# An antibody Fv against an archaeal MazG domain

The target was a MazG nucleotide pyrophosphohydrolase domain protein from Archaea. Its site was a helical surface with many acidic side chains, some basic ones and a group of hydrophobic residues.

Target sequence: MELERFQQEMAKRFAEFDRESGPFFLMTVLTAELGELAEAVKNDDPTGVSEELADLIFTAVSIANIYGINLSKALSEKYLDRNIKEISNEWKEPYLGKRAERL

Starting Fv: VH: EVQLVESGGGLVQPGGSLRLSCAASGYRFKKRIMNWVRQAPGKGLEWVGWINAKTGATTYAADFKRRFTFSLDTSKSTAYLQMNSLRAEDTAVYYCAKRMALANYPFNVFDVWGQGTLVTVSS VL: DIQMTQSPSSLSASVGDRVTITCSASQDIYYSLNWYQQKPGKAPKVLIYFADLLESGVPSRFSGSGSGTDFTLTISSLQPEDFATYYCQQSKSRLATFGQGTKVEIK

Folding the sequences together gives this model.
Amino acid sequence: MELERFQQEMAKRFAEFDRESGPFFLMTVLTAELGELAEAVKNDDPTGVSEELADLIFTAVSIANIYGINLSKALSEKYLDRNIKEISNEWKEPYLGKRAERL
Amino acid sequence: EVQLVESGGGLVQPGGSLRLSCAASGYRFKKRIMNWVRQAPGKGLEWVGWINAKTGATTYAADFKRRFTFSLDTSKSTAYLQMNSLRAEDTAVYYCAKRMALANYPFNVFDVWGQGTLVTVSS
Amino acid sequence: DIQMTQSPSSLSASVGDRVTITCSASQDIYYSLNWYQQKPGKAPKVLIYFADLLESGVPSRFSGSGSGTDFTLTISSLQPEDFATYYCQQSKSRLATFGQGTKVEIK
């Protein structure tokens, strides 16, 4: 399922509820999902991690819809339209951060 | 698989009490809301209420608020329905049904049901 | 609170018929309407949620439509195993409310 299509289907189904609830309520939902994800990670629960990641993204998409944000465009502009050579060089250095501490 | 198994039904006299159990398995019980629904013989479905297994919060349909009480034993993944001051019209099959997980949204969609337990209230 | 009214209360149809069941809400529930099937002696089973989303494993001959106050469950080609009672249920409010049910009998 494409992210843009998923976002459109969520807007169709949840737009009235999300608009009536407002962004502050949706932030409380998002925070709760983050806490549940943290618990699943702490307990080494892959099934729980999968469920809570899906819930987290579901709630983030609802927030994006309130603000009229196209997530596919936002992600592409921030992370995919950048110079990959710059990103690649940066990653070589950060991947050795923990090992550099040990050197 | 997700399974819900009700138990504790039986014959009881008017004015009596009975406690039903709903044993859950195959999902994260502490993360979900449990509903109770009943069905009188030959009649439709009637929602009794729900309990949030995470918080213990409850909501009852108005007709049951004073006589029925929900509780939990999370260590056994079990929800309970305590019924008091029973009347003949409480004769029904009692189901537990879990709320479909849609993040923390409060939409009440019942995606898994138990097979039900019969409560008969008669003299 | 939100009242749900189903129509018809019962119907008889032949295998292969197109069957339509309607459900009306006493106030706007947007898309927050679910459909359940109950066979005799069995627990209910969710068929459709949020008006038109088919539950996993439900045959494609079942479809839902509508929004606001008026909703429809359609069985495009009735099969012998579709003999059952069908219930709508609103999920807009904290209080779940079922319609009175529609009994579908196979001729």
């Amino acid at each position: 399922m494409e992210l843009e299509r998923f976002q459109q289907e969520m807007a169709k189904r949840f737009a009235e509820f999300d608009r009536e609830s407002g962004p502050f309520f949706l932030m409380t939902v998002l925070t709760a999902e983050l806490g549940e994800l943290a618990e699943a990670v702490k307990n080494d629960d892959p099934t729980g991690v999968s469920e809570e990641l899906a819930d987290l993204i579901f709630t983030a998409v609802s927030i994006a819809n309130i603000y009229g944000i196209n997530l596919s465009k936002a992600l592409s502009e921030k992370y995919l339209d950048r110079n990959i050579k710059e990103i690649s060089n940066e990653w070589k250095e950060p991947y050795l951060g923990k090992r550099a501490e040990r050197l | 698989e997700v399974q819900l198994v009700e138990s504790g039904g039986g014959l009881v006299q008017p004015g009596g009490s009975l406690r039903l159990s709903c044993a859950a398995s195959g999902y994260r019980f502490k993360k979900r809301i449990m509903n109770w629904v009943r069905q009188a013989p030959g009649k439709g479905l009637e929602w009794v209420g729900w309990i949030n297994a995470k918080t213990g919060a409850t909501t009852y349909a108005a007709d049951f608020k004073r006589r029925f009480t929900f509780s939990l034993d999370t260590s056994k993944s079990t929800a309970y329905l305590q019924m008091n001051s029973l009347r003949a019209e409480d004769t029904a099959v009692y189901y537990c049904a879990k709320r479909m997980a849609l993040a923390n949204y409060p939409f009440n969609v019942f995606d898994v049901w138990g097979q039900g337990t019969l409560v008969t209230v008669s003299s | 609170d939100i009242q749900m009214t189903q129509s018809p209360s019962s119907l008889s149809a032949s295998v292969g018929d197109r069957v339509t069941i309607t459900c009306s809400a006493s106030q706007d529930i947007y898309y927050s309407l679910n459909w359940y099937q109950q066979k005799p002696g069995k627990a209910p089973k969710v068929l459709i949620y949020f008006a038109d989303l088919l539950e996993s494993g439900v045959p494609s001959r079942f479809s839902g439509s509508g929004s606001g106050t008026d909703f429809t469950l359609t069985i495009s080609s009735l099969q012998p195993e579709d003999f059952a009672t069908y219930y709508c249920q609103q999920s807009k409010s904290r209080l779940a409310t079922f319609g009175q049910g529609t009994k579908v009998e196979i001729k």

Structures and outcomes alike came from computational assessment of the interface, not from experiment. Binder residues carry H: for the heavy chain or L: for the light chain and are numbered sequentially along each, while target residues have no prefix. Each step began from the baseline, the best design up to that point.

## The light-chain loops and CDR-H3

Step 1. Should L:Y30F/L:L53F be adopted, the prediction ran, the target would be held about equally tightly. These substitutions removed a hydroxyl in CDR-L1 and added an aromatic ring in CDR-L2. Neither the start nor the variant could be placed reliably on the target, so there were no contacts to interpret. The start remained the baseline.

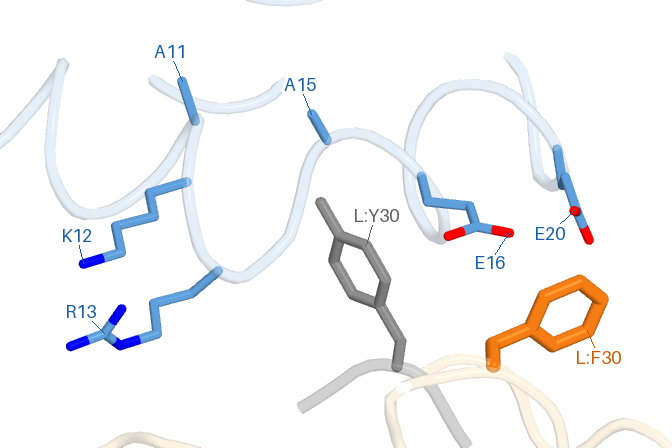
L:Y30F is shown near target K12, R13 and E16, with the old side chain gray, the new one orange and target residues blue. Here and below, any dashes link polar atoms that lie close in one sampled model; the text follows the consensus of the predictions, so the two can differ.

Step 2. Where H:L102F/L:K92R was made, predicted affinity climbed. The binder now had a credible pose, with H:F102 in CDR-H3 against F14 and F58, and L:R92 in CDR-L3 forming a salt bridge with E20. Aromatic packing and the reach of arginine toward an acid could each have helped, but their effects were not separated. Both substitutions entered the baseline.

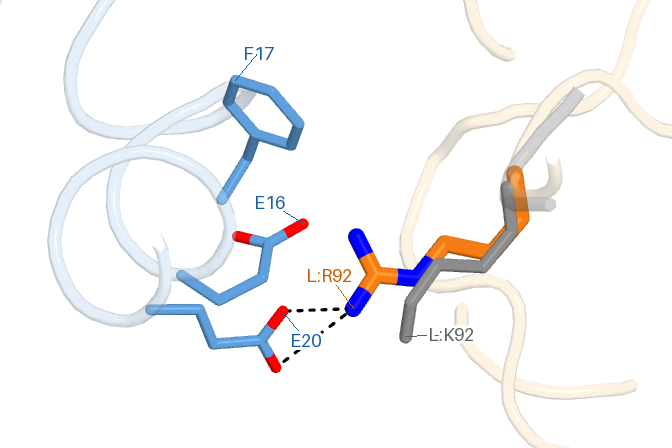
L:K92R is shown with target E16, F17 and E20.

## CDR-H1 and the acidic patch

Step 3. Against the target, the H:K31H variant was predicted to perform on par with the baseline. The lysine had rested against E36 and formed salt bridges with E36 and E39, whereas the shorter, mostly neutral histidine only grazed them. Those bridges apparently added little net benefit in this pose. H:K31 was retained.

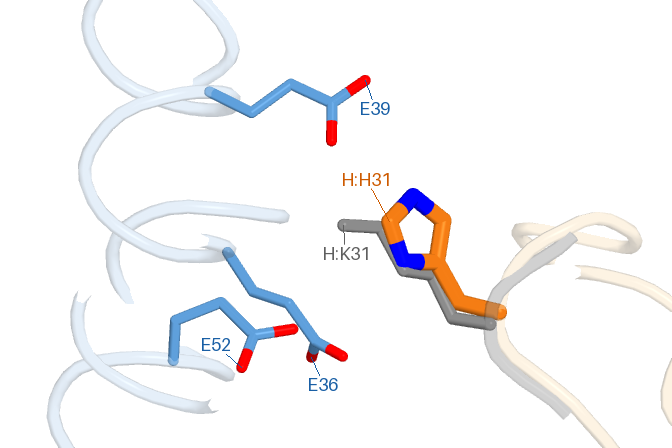
H:K31H is shown with target E36, E39 and E52.

Step 4. H:K30R/H:A101G was evaluated for its effect on binding, and the computed call was favorable. H:K30 had made no lasting contact, but the arginine paired with E36 and E39. Neighboring H:K31 traded its bridge to E36 for bridges to E33 and D55, and H:A103 settled against E33. Position H:101 made no stable contact before or after, though glycine may have let CDR-H3 adjust. Wider coverage of the acids was a plausible explanation, and the pair was carried forward together.

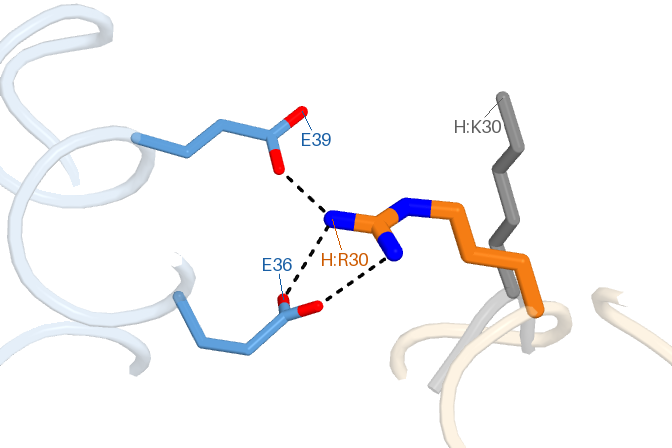
H:K30R is shown with target E36 and E39.

## CDR-H3 and the hydrophobic patch

Step 5. With H:F102L/H:N104P, the modelled hold on the target loosened. Leucine lost the phenylalanine's contact with F14. H:N104 had touched V29 and made a backbone hydrogen bond to E33; proline, which has no backbone NH, lay against L26, V29 and F58 without that bond. The contacts of H:A103 with E33 and H:Y105 with L26 also disappeared, as did the L:D52 bridge to K12. The new packing apparently did not repay these losses, and the pair was dropped.

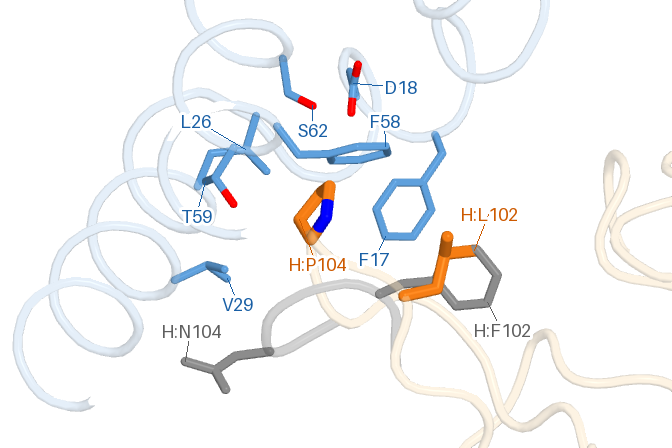
H:F102L/H:N104P is shown with target F17, L26, V29 and F58, the old binder overlaid on the new pose.

Step 6. For predicted binding, H:R99D was strongly beneficial. Neither residue at this CDR-H3 position touched the target consistently, so direct contacts did not explain the gain. Elsewhere, H:F102 left F14 and gained V29 and E33, H:A103 withdrew from E33 and D55, and H:K31 came against E36. The charge reversal may have reshaped the loop through interactions within the binder. H:D99 joined the baseline.

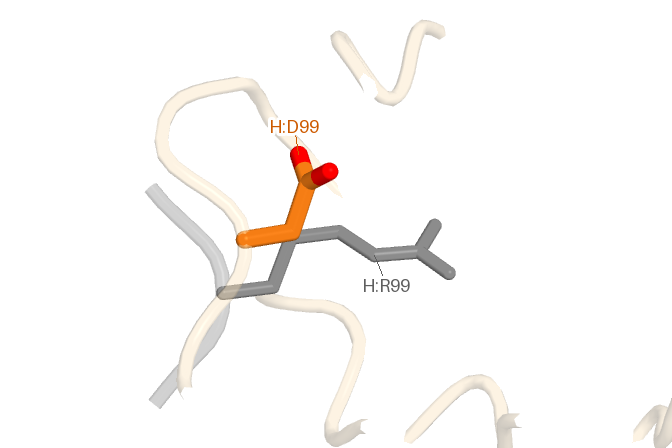
H:R99D is shown with no target residue near enough to be drawn.

Step 7. Should H:F102Y be adopted, the target was expected to be held more weakly. Tyrosine kept the ring's contacts with V29, E33, D55 and F58 and added a hydrogen bond to T59. However, H:K31 exchanged its bridges to E33 and D55 for E36, and H:Y105 lost F25. Accommodating the hydroxyl probably cost more than its hydrogen bond returned, and phenylalanine stayed.

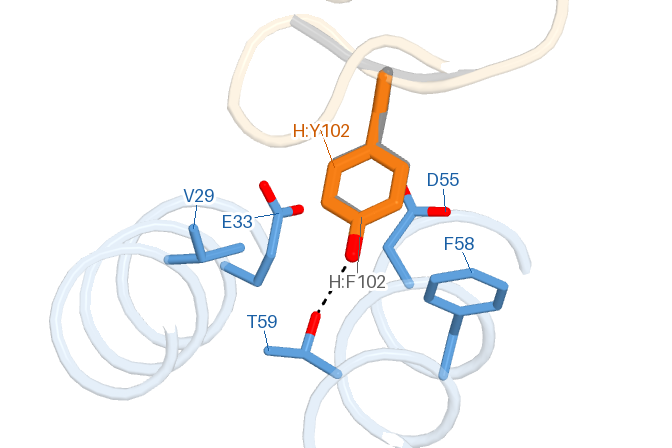
H:F102Y is shown with target V29, E33, D55, F58 and T59.

## The light chain at the basic edge

Step 8. Where L:Y31F/L:D52E was made, computed affinity slipped. Either ring at L:31 lay against K12. In CDR-L2, aspartate had bridged K12 and R13, while glutamate reached only K12. The longer acid may have fitted this basic pair less well, although a cost from the missing hydroxyl could not be excluded. Neither substitution was kept.

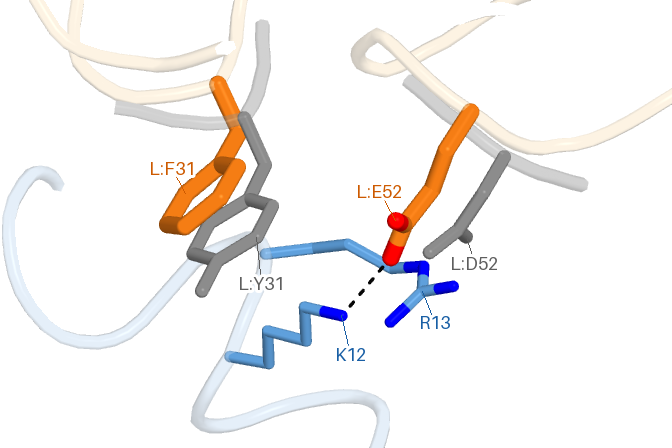
L:Y31F/L:D52E is shown with target K12 and R13.

## The aromatic residues of CDR-H3

Step 9. Against the target, the H:F102K/H:Y105L variant was predicted to perform far worse than the baseline. Lysine formed salt bridges with E33 and D55 but gave up V29 and F58. H:Y105 had nestled among F14, F17, F25, V29 and F58 and hydrogen-bonded to D18; leucine kept only F17, V29 and F58. H:K31 switched from E33 and D55 to E36, which H:R30 lost. The new charge thus seemed to displace existing bridges while aromatic packing shrank. The baseline stood.

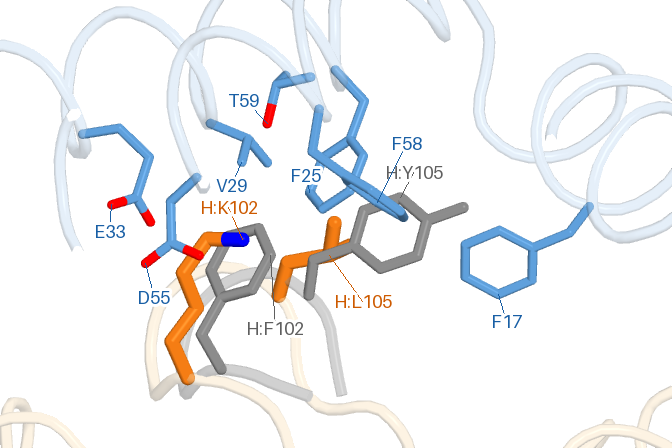
H:F102K/H:Y105L is shown with target F17, F25, V29, E33, D55 and F58.

Step 10. H:F102P/H:F110L was evaluated, and the computed call on binding was unfavorable. Proline touched only D55, losing the ring's contacts with V29, E33 and F58, while H:N104 gained packing against E33. Neither residue at H:110 engaged the target steadily. Lost packing at H:102 was the visible cost, but this step alone could not exclude an internal role for H:F110. Both phenylalanines stayed.

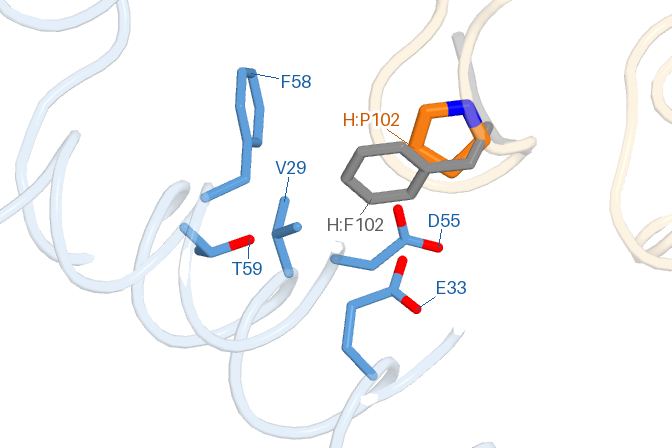
H:F102P is shown with target V29, E33, D55 and F58.

## The charged rim and the central loop

Step 11. With H:R30A, the predicted hold on the target was essentially unchanged. Alanine gave up the bridges to E36 and E39. H:K31 turned from its bridges with E33, E52 and D55 to pair with E39, and L:R92 gained contact with F17. The acidic surface seemed to offer alternative pairings, making this arginine dispensable here despite its place in the favorable pair of step 4. Without a gain, the baseline kept H:R30.

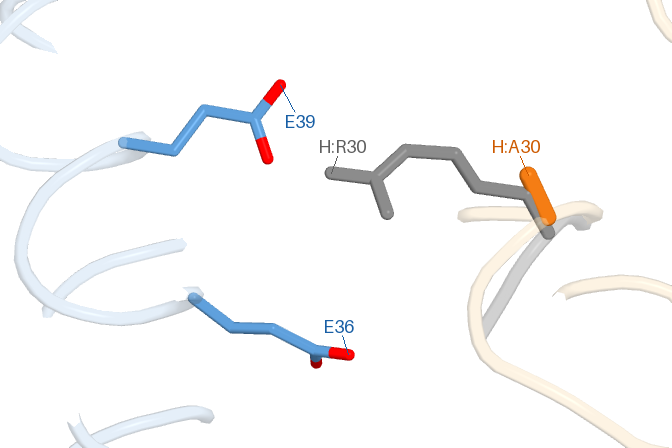
H:R30A is shown with target E36 and E39.

Step 12. For modelled binding, H:N104P/L:R92E was very harmful. Proline replaced the hydrogen bond to E33 with packing against F25 and V29. Glutamate at L:92 lost the bridge to E20, whose like charge probably repelled it. H:R28 also lost its bridge to E51, H:Y105 parted from F25, and L:L53 left R13. Proline at H:104 had again appeared in a losing pair, but its own share was not isolated. The variant was discarded.

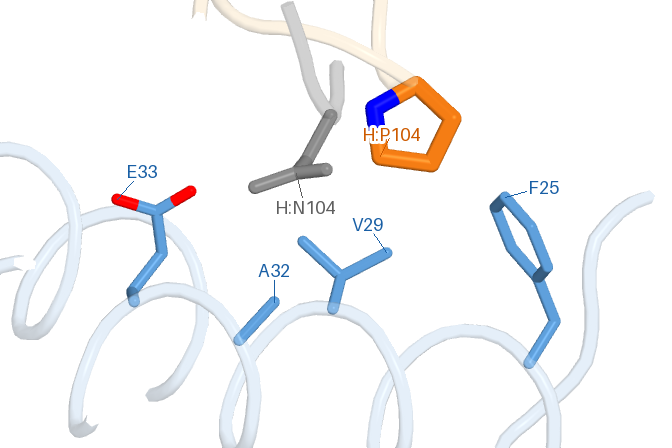
H:N104P is shown with target F25, V29, A32 and E33.

Step 13. Should H:Y105V/L:L53D be adopted, the target was predicted to be held far more weakly. Valine retained F17 and V29 but lost F14, F25, F58 and the hydrogen bond to D18, while H:N104 gained V29. L:L53 had leaned on R13; aspartate formed a salt bridge there but also sat near the like-charged E9. An underfilled hydrophobic patch and charge repulsion could both have contributed. Neither substitution was carried forward.

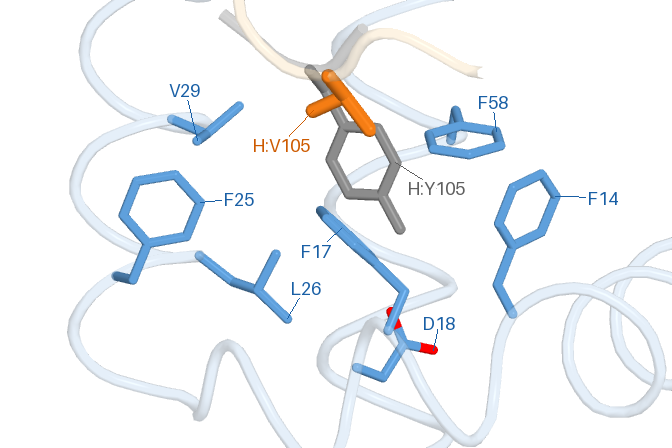
H:Y105V is shown with target F14, F17, D18, F25, V29 and F58.

Step 14. Where H:R28S/H:Y105I was made, predicted affinity fell sharply. In CDR-H1, H:R28 had lain against G48 and E52 and bridged E51 and E52, whereas serine only hydrogen-bonded to E51. Isoleucine kept F17, V29 and F58 but lost F14, F25 and D18. H:K31 lost its bridges to E33 and D55, and H:N104 gained V29. An aliphatic residue again seemed a poor stand-in for tyrosine, though the lost arginine may also have mattered. The baseline was unchanged.

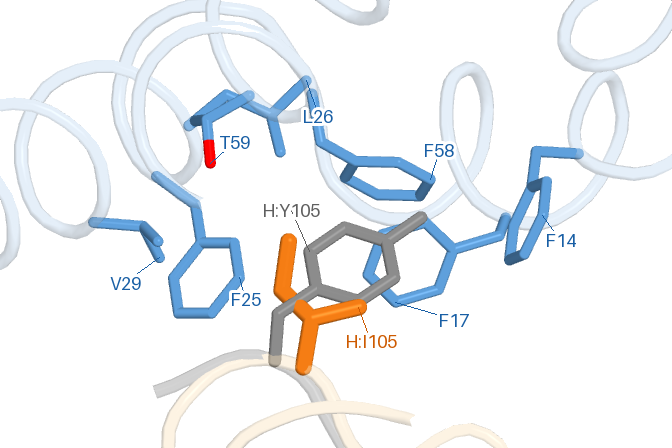
H:Y105I is shown with target F14, F17, F25, V29 and F58.

Step 15. Against the target, the H:F102P variant was computed to perform worse than the baseline. As in step 10, proline kept D55 but lost V29, E33 and F58, and H:N104 moved against E33. This substitution was therefore unfavorable even without H:F110L, probably through lost packing or a constrained backbone. It was not kept.

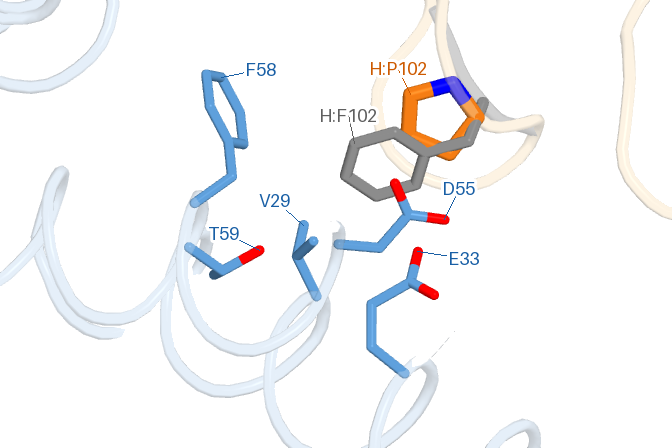
H:F102P is shown with target V29, E33, D55, F58 and T59.

## The whole interface

The best design was the baseline established at step 6, carrying H:K30R/H:R99D/H:A101G/H:L102F/L:K92R. It had a confidently modelled interface and was predicted to bind far better than the start.

Final Fv: VH: EVQLVESGGGLVQPGGSLRLSCAASGYRFRKRIMNWVRQAPGKGLEWVGWINAKTGATTYAADFKRRFTFSLDTSKSTAYLQMNSLRAEDTAVYYCAKDMGFANYPFNVFDVWGQGTLVTVSS VL: DIQMTQSPSSLSASVGDRVTITCSASQDIYYSLNWYQQKPGKAPKVLIYFADLLESGVPSRFSGSGSGTDFTLTISSLQPEDFATYYCQQSRSRLATFGQGTKVEIK

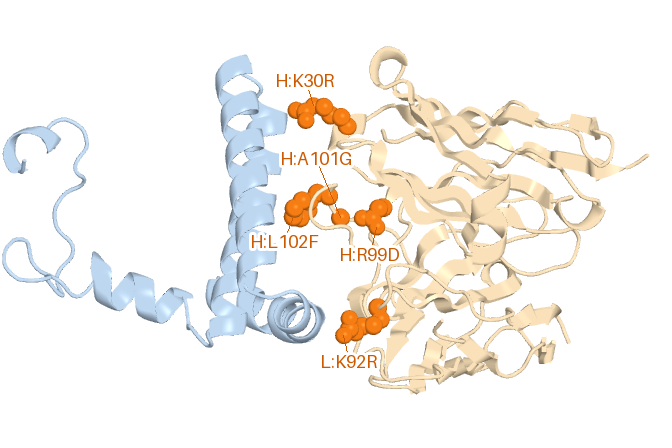
The final complex is shown with the target pale blue, the binder pale orange and the side chains that differ from the start as orange spheres.

The predictions favored an aromatic center supplied by CDR-H3. Phenylalanine at H:102 covered V29 and F58 and outperformed tyrosine and proline in single substitutions. H:Y105 combined broad hydrophobic packing with a hydrogen bond to D18, and every aliphatic replacement fared far worse, although each came with a second substitution. H:F107, never varied, lay against F14 and F58, while H:N104 hydrogen-bonded to E33. Aspartate was strongly preferred over arginine at H:99, apparently for indirect reasons.

Around that center, the predictions favored complementary charges. Basic H:R28, H:R30, H:K31 and H:K54 faced the acidic patch, although H:R30 and H:K31 each tolerated a replacement. L:R92 paired with E20, and the short acid L:D52 bridged K12 and R13, supported by packing from L:Y30, L:Y31, L:F50 and L:L53 along the same edge. The changes to avoid were removing the central rings or adding a hydroxyl at H:102 and, on evidence from paired substitutions only, placing proline at H:104, serine at H:28, glutamate at L:52, or an acid at L:53 or L:92.